The target is an SMP domain-containing protein from Coniochaeta: MASTKEALHNKAIAGEEISQQVVDELRQEETPEGAQQPPRGSTAAMAQSLHDKQQNLQHVVEEVTSKPESEFTQEDASKVMSAESRAMDGIRPPKGSTSAHVQSVATHNAQAQQQQEDGTAVAA

The starting nanobody, numbered sequentially along its chain: EVQLVESGGGLVQPGRSLTLSCAASGFIFILSPMGWYRQAPGKQRELVAAIRISSTEYADSVKGRFTISRDNAKNSIYLQMNSLRPEDTALYYCAAAGYGDDDDYWGQGTQVTVSS

All structures and binding changes here are computed predictions, not laboratory measurements.

Would you keep the nanobody's Phe27→Tyr + Ile28→Ser variant or drop it? Drop it; predicted binding suffers. Both edits make the binder's CDR1 loop more polar, but neither this variant nor the start docks convincingly, so contacts cannot explain the result. The start remains the incumbent.

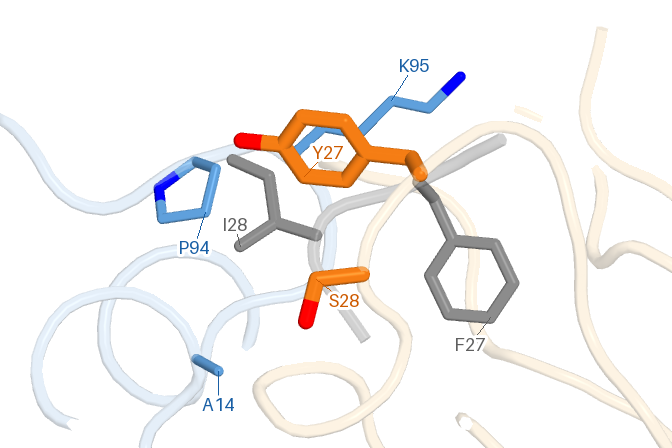
Phe27→Tyr + Ile28→Ser with target Ala14, Pro94 and Lys95, the old binder overlaid on the new pose (old side chains gray, new orange, target residues blue). In every panel, a dashed line is a polar contact in that particular model; the text follows the consensus of the predictions, so the two can differ.

Briefly: Leu31→Ile + Ser54→Lys and binding? They improve it greatly in the prediction, making this the incumbent. A defined interface appears. Ile31 rests against target Leu57 and Thr98, its backbone hydrogen-bonding to the latter. In CDR2, Lys54 bonds to the backbone of target Thr65 and Lys67 and lies against Glu69, whose negative charge may suit it. Neither edit can be credited alone.

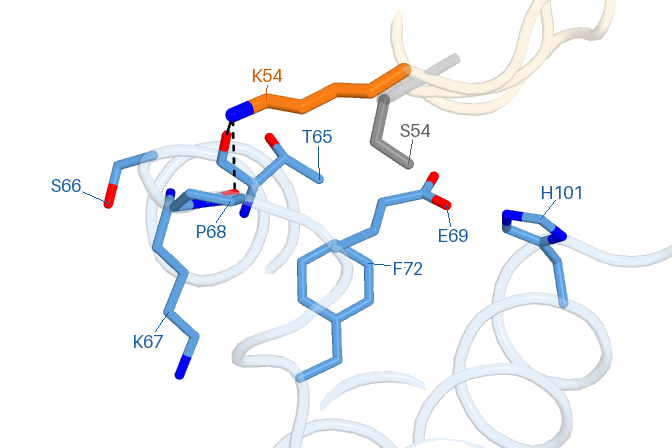
Ser54→Lys with target Thr65, Lys67 and Glu69.

Is Gly98→Asn harmful or helpful? Neither, apparently; predicted binding is about the same, and the incumbent stays. Either residue at this CDR3 position only grazes target Ala14. Elsewhere, binder Ile31 gains contact with target Val61, while binder Arg52 loses its hydrogen bonds to the target backbone.

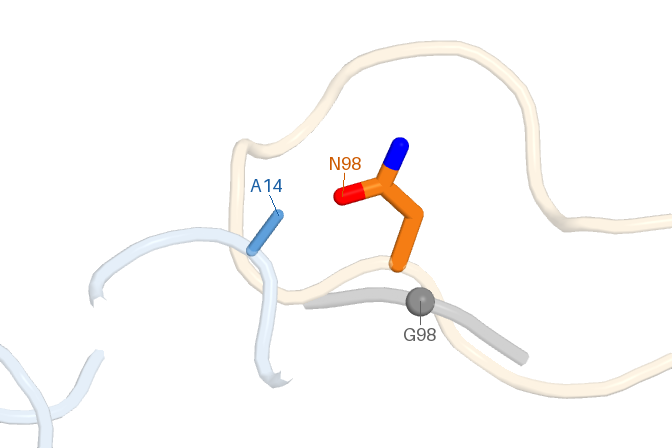
Gly98→Asn with target Ala14.

Does Ile28→Thr + Ile30→Thr raise binding? It doesn't; it sharply lowers predicted binding. In the incumbent, Ile28 sits against target Gly15 and Gln54, with a backbone bond to Gly15, while Ile30 covers target Gln58, Val61 and Glu62. The variant has no reliable placement, suggesting that smaller, more polar threonine serves one or both patches poorly.

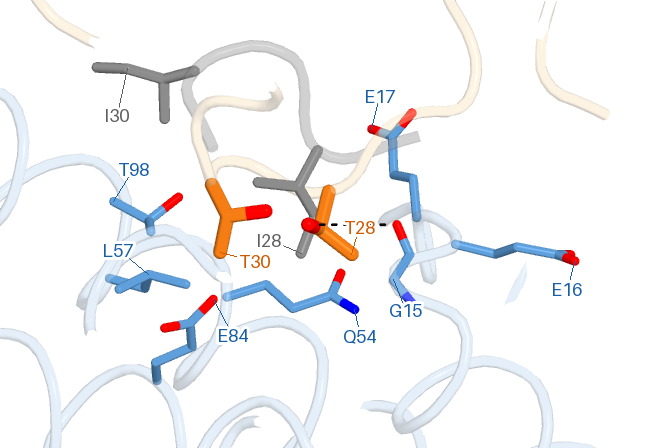
Ile28→Thr + Ile30→Thr with target Gly15, Gln54 and Leu57.

Verdict on Arg52→Thr? Detrimental, as modelled. This CDR2 arginine hydrogen-bonds to the backbone of target Gly96 and Ser97 and leans on Gly96 and His101. Threonine retains only the His101 contact, perhaps because it is too short to cover this surface.

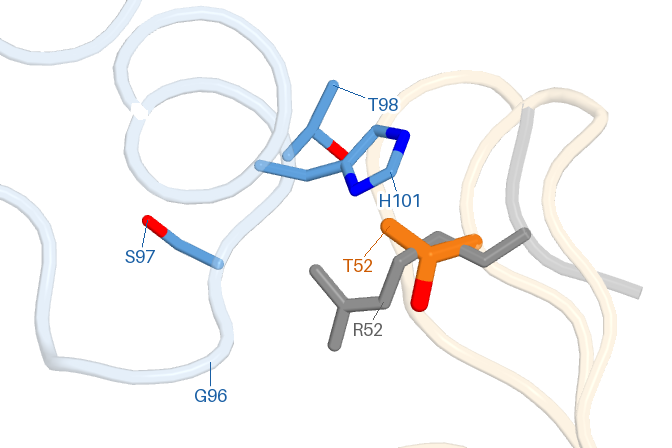
Arg52→Thr with target Gly96, Ser97 and His101.

Would you keep the Phe27→Leu + Ile30→Pro variant or drop it? Drop it; computed binding suffers. Binder position 27 skims the target either way, but Pro30 keeps only target Gln58, giving up Val61 and Glu62. That lost coverage, or proline's constraint on the loop, may be responsible, though the edits are not separated and other contacts shift too.

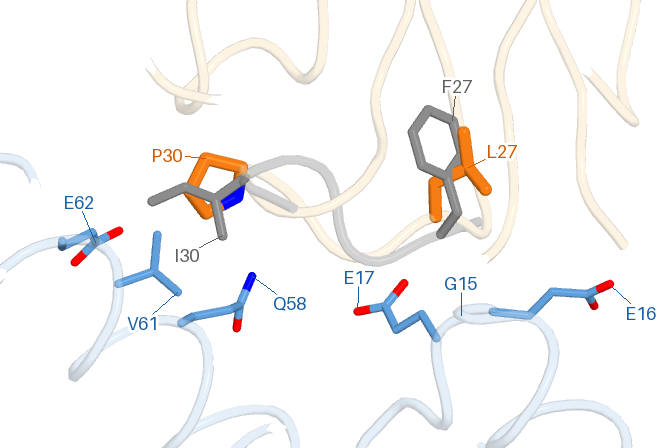
Phe27→Leu + Ile30→Pro with target Gly15, Glu17, Gln58, Val61 and Glu62.

Briefly: Ile28→Thr + Lys54→Thr and binding? They impair it severely in the prediction, and the binder no longer docks convincingly. Threonine offers less nonpolar surface to target Gly15 and Gln54, and lacks lysine's reach and charge near target Thr65, Lys67 and Glu69. Either loss could matter.

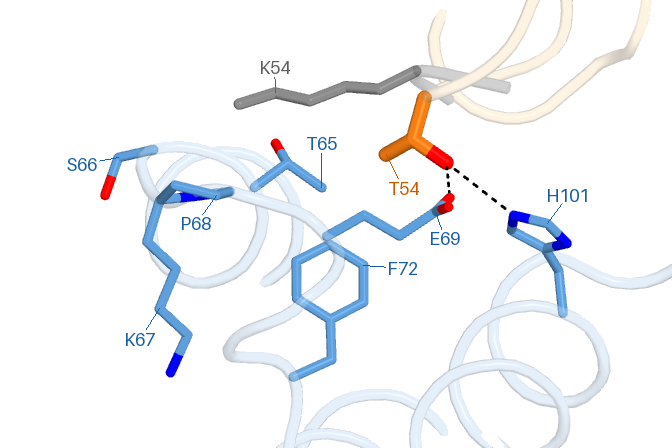
Lys54→Thr with target Thr65, Lys67 and Glu69.

Is Ile53→Leu harmful or helpful? Helpful, the prediction says, and the variant becomes the incumbent. Both side chains nestle against target Thr65, Thr98 and His101, and binder Arg52 loses its bond to target Ser97, so contacts do not explain the gain. Leucine, branching farther from the backbone, may fit these helical surfaces better.

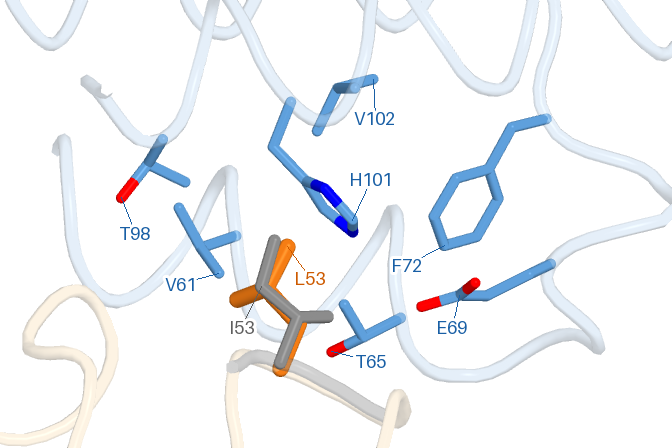
Ile53→Leu with target Thr65, Thr98 and His101.

Does Leu53→Val + Ser55→Asp raise binding? It doesn't; modelled binding falls. The shorter Val53 loses target Thr98. Ser55 hydrogen-bonds to target Glu69, whereas Asp55 contacts target His101 instead, possibly repelled by the glutamate's like charge. Either edit could account for the decline.

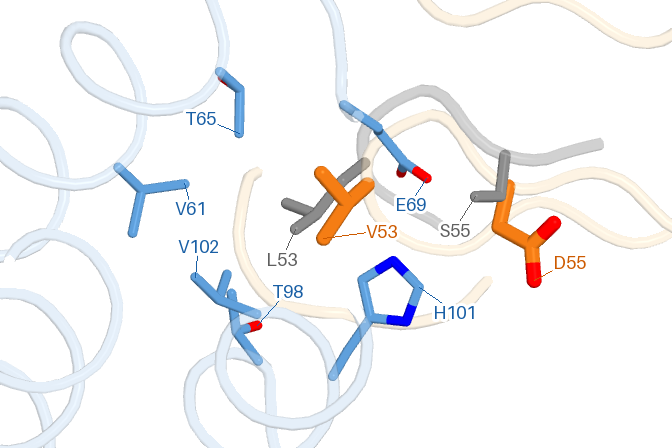
Leu53→Val + Ser55→Asp with target Thr65, Glu69, Thr98 and His101.

Verdict on Phe27→Lys + Ile30→Lys? Strongly detrimental to predicted binding, with no dependable docking left. Target Glu16 and Glu17 lie near binder position 27, and target Glu62 near position 30, yet nearby opposite charges are not enough. Placing a charge where Ile30 covers target Val61 is one plausible cost.

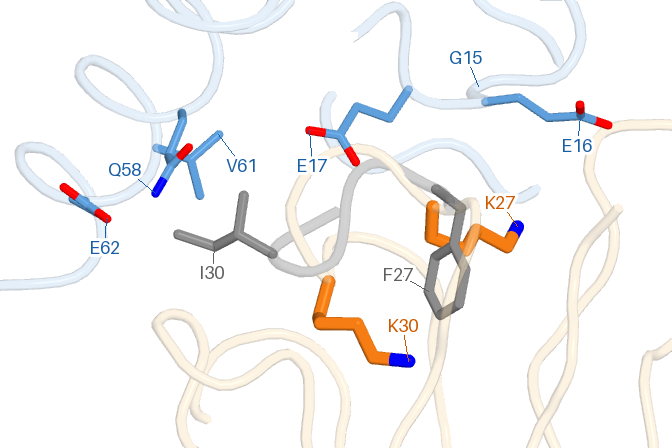
Phe27→Lys + Ile30→Lys with target Glu16, Glu17, Val61 and Glu62.

Would you keep the Arg52→Phe variant or drop it? Keep it as the incumbent; predicted binding improves. Phenylalanine gives up arginine's bond to target Gly96 but stays against His101. Binder Ile31 also loses its bond to target Thr98, and binder Tyr99 its contact with target Ser97. Given threonine's poorer showing, a broad surface against the histidine may matter more here than hydrogen bonds.

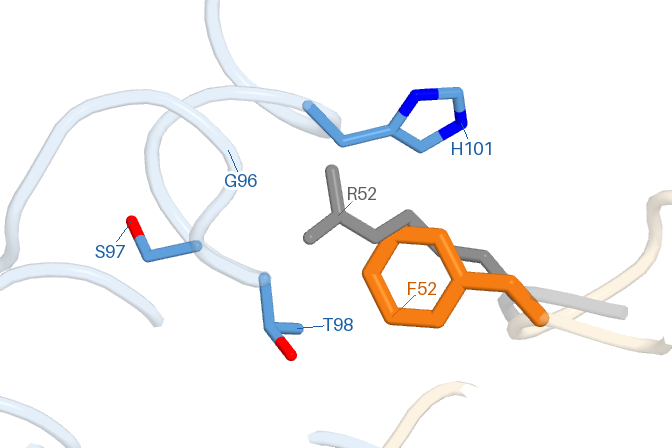
Arg52→Phe with target Gly96, Thr98 and His101.

Briefly: Ile30→Val + Gly98→Asn and binding? They impair it greatly, as computed. Val30 holds target Gln58 and Val61 but no longer reaches Glu62. Asn98 brushes target Ala14, where glycine now makes no stable contact, and neighboring binder Tyr99 loses its hydrogen bond to target Glu84. This pair alone cannot show which edit matters.

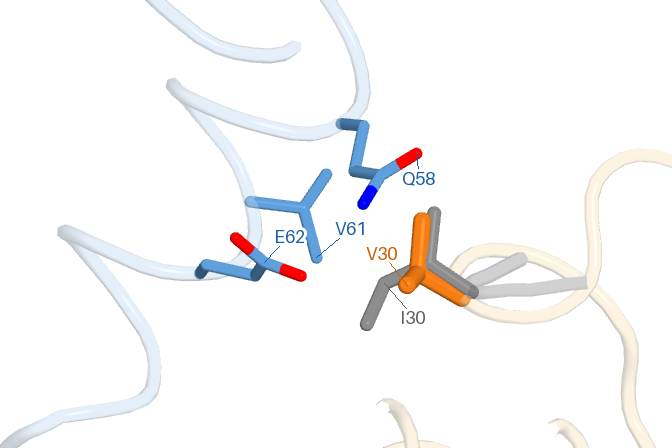
Ile30→Val with target Gln58, Val61 and Glu62.

Is Gly98→Asn alone harmful or helpful on the current incumbent? Very harmful, apparently: predicted binding drops steeply even with Ile30 intact. Asn98 again only grazes target Ala14. Although binder Ile31 regains its bond to target Thr98, binder Tyr99 loses its bond to target Glu84 and its contact with Pro94. The edit was neutral before Leu53 and Phe52 arrived, so its effect seems to depend on context, perhaps through how Tyr99 is positioned.

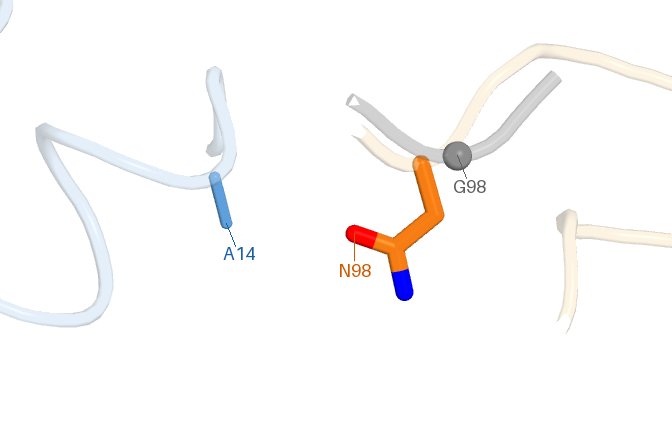
Gly98→Asn with target Ala14.

Does Ala97→Glu + Asp102→Asn raise binding? It does in the prediction, and both CDR3 edits join the incumbent. Before and after, binder position 97 makes no lasting target contact and position 102 merely skims target Ala14. Binder Ile31 recovers its backbone bond to target Thr98, hinting at an indirect effect that the edited residues' own contacts do not explain.

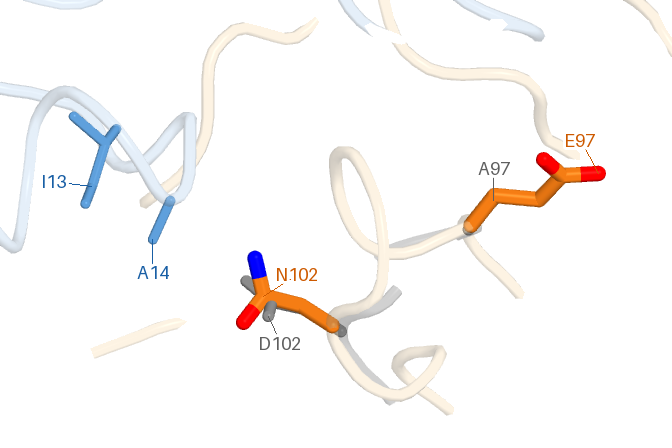
Ala97→Glu + Asp102→Asn with target Ile13 and Ala14.

Verdict on Gly26→Leu + Ile30→Leu? Highly detrimental, as modelled, leaving no convincing placement. Gly26 makes a backbone-to-backbone hydrogen bond with target Glu17, which may require a conformation that leucine disfavors. Leu30 might also fit target Gln58, Val61 and Glu62 less well than isoleucine does.

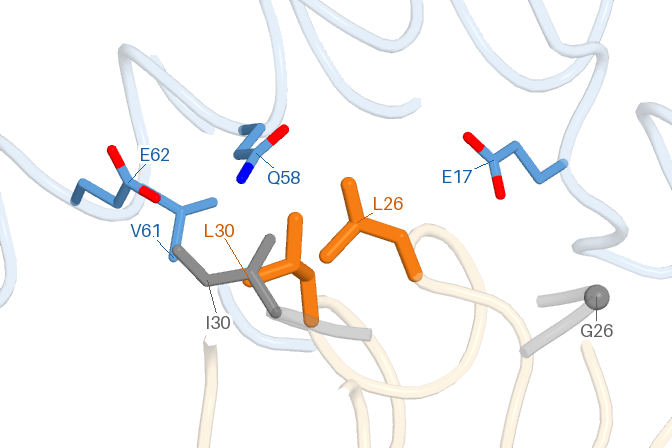
Gly26→Leu + Ile30→Leu with target Glu17, Gln58, Val61 and Glu62.

Would you keep the Ile31→Val variant or drop it? Drop it; expected binding suffers. Valine still meets target Leu57 and Thr98, but the backbone bond to Thr98 disappears, and a new contact between binder Val2 and target Glu16 does not compensate. Isoleucine's extra carbon may help seat the loop.

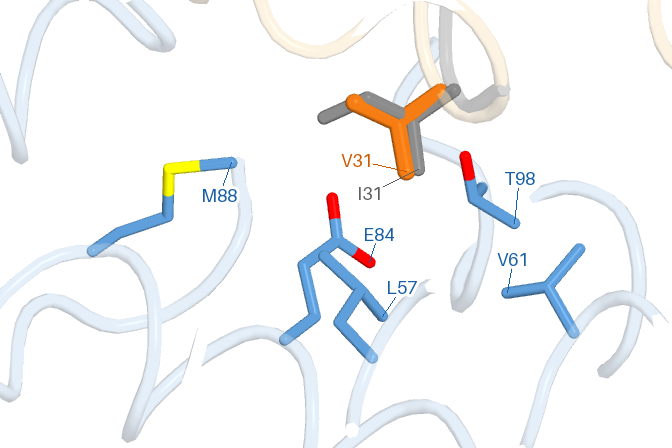
Ile31→Val with target Leu57, Val61 and Thr98.

The best design overall carries Leu31→Ile + Arg52→Phe + Ile53→Leu + Ser54→Lys + Ala97→Glu + Asp102→Asn and is predicted to bind far better than the start, with a confidently modelled interface: EVQLVESGGGLVQPGRSLTLSCAASGFIFIISPMGWYRQAPGKQRELVAAIFLKSTEYADSVKGRFTISRDNAKNSIYLQMNSLRPEDTALYYCAAEGYGDNDDYWGQGTQVTVSS

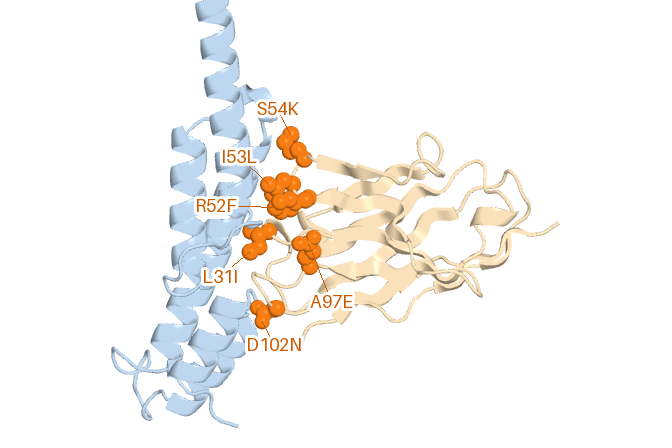
The final complex, with the target pale blue, the binder pale orange and side chains that differ from the start as orange spheres.

Against this target, the predictions favor nonpolar packing edged by hydrogen bonds. In the binder's CDR1, that means Gly26 bonded to the backbone of target Glu17, Ile28 against target Gly15, Gln54 and Met88, Ile30 across target Gln58, Val61 and Glu62, and Ile31 against target Leu57 and Thr98.

In CDR2, they favor aromatic Phe52 and aliphatic Leu53 against target Thr98 and His101, then long, positive Lys54 and small, hydrogen-bonding Ser55 beside target Glu69. In CDR3, Tyr99 carries the interface, bonding to target Glu84 and contacting Ala14, Gly15, Met88 and Pro94, with glycine the safer neighbor at binder position 98.

The predictions disfavor Val31, Thr52 and, in the later design, Asn98. On evidence from paired edits only, they also discourage bulk at binder position 26, polar residues at 28, replacing Ile30, shortening 53 or 54, and a negative charge at 55.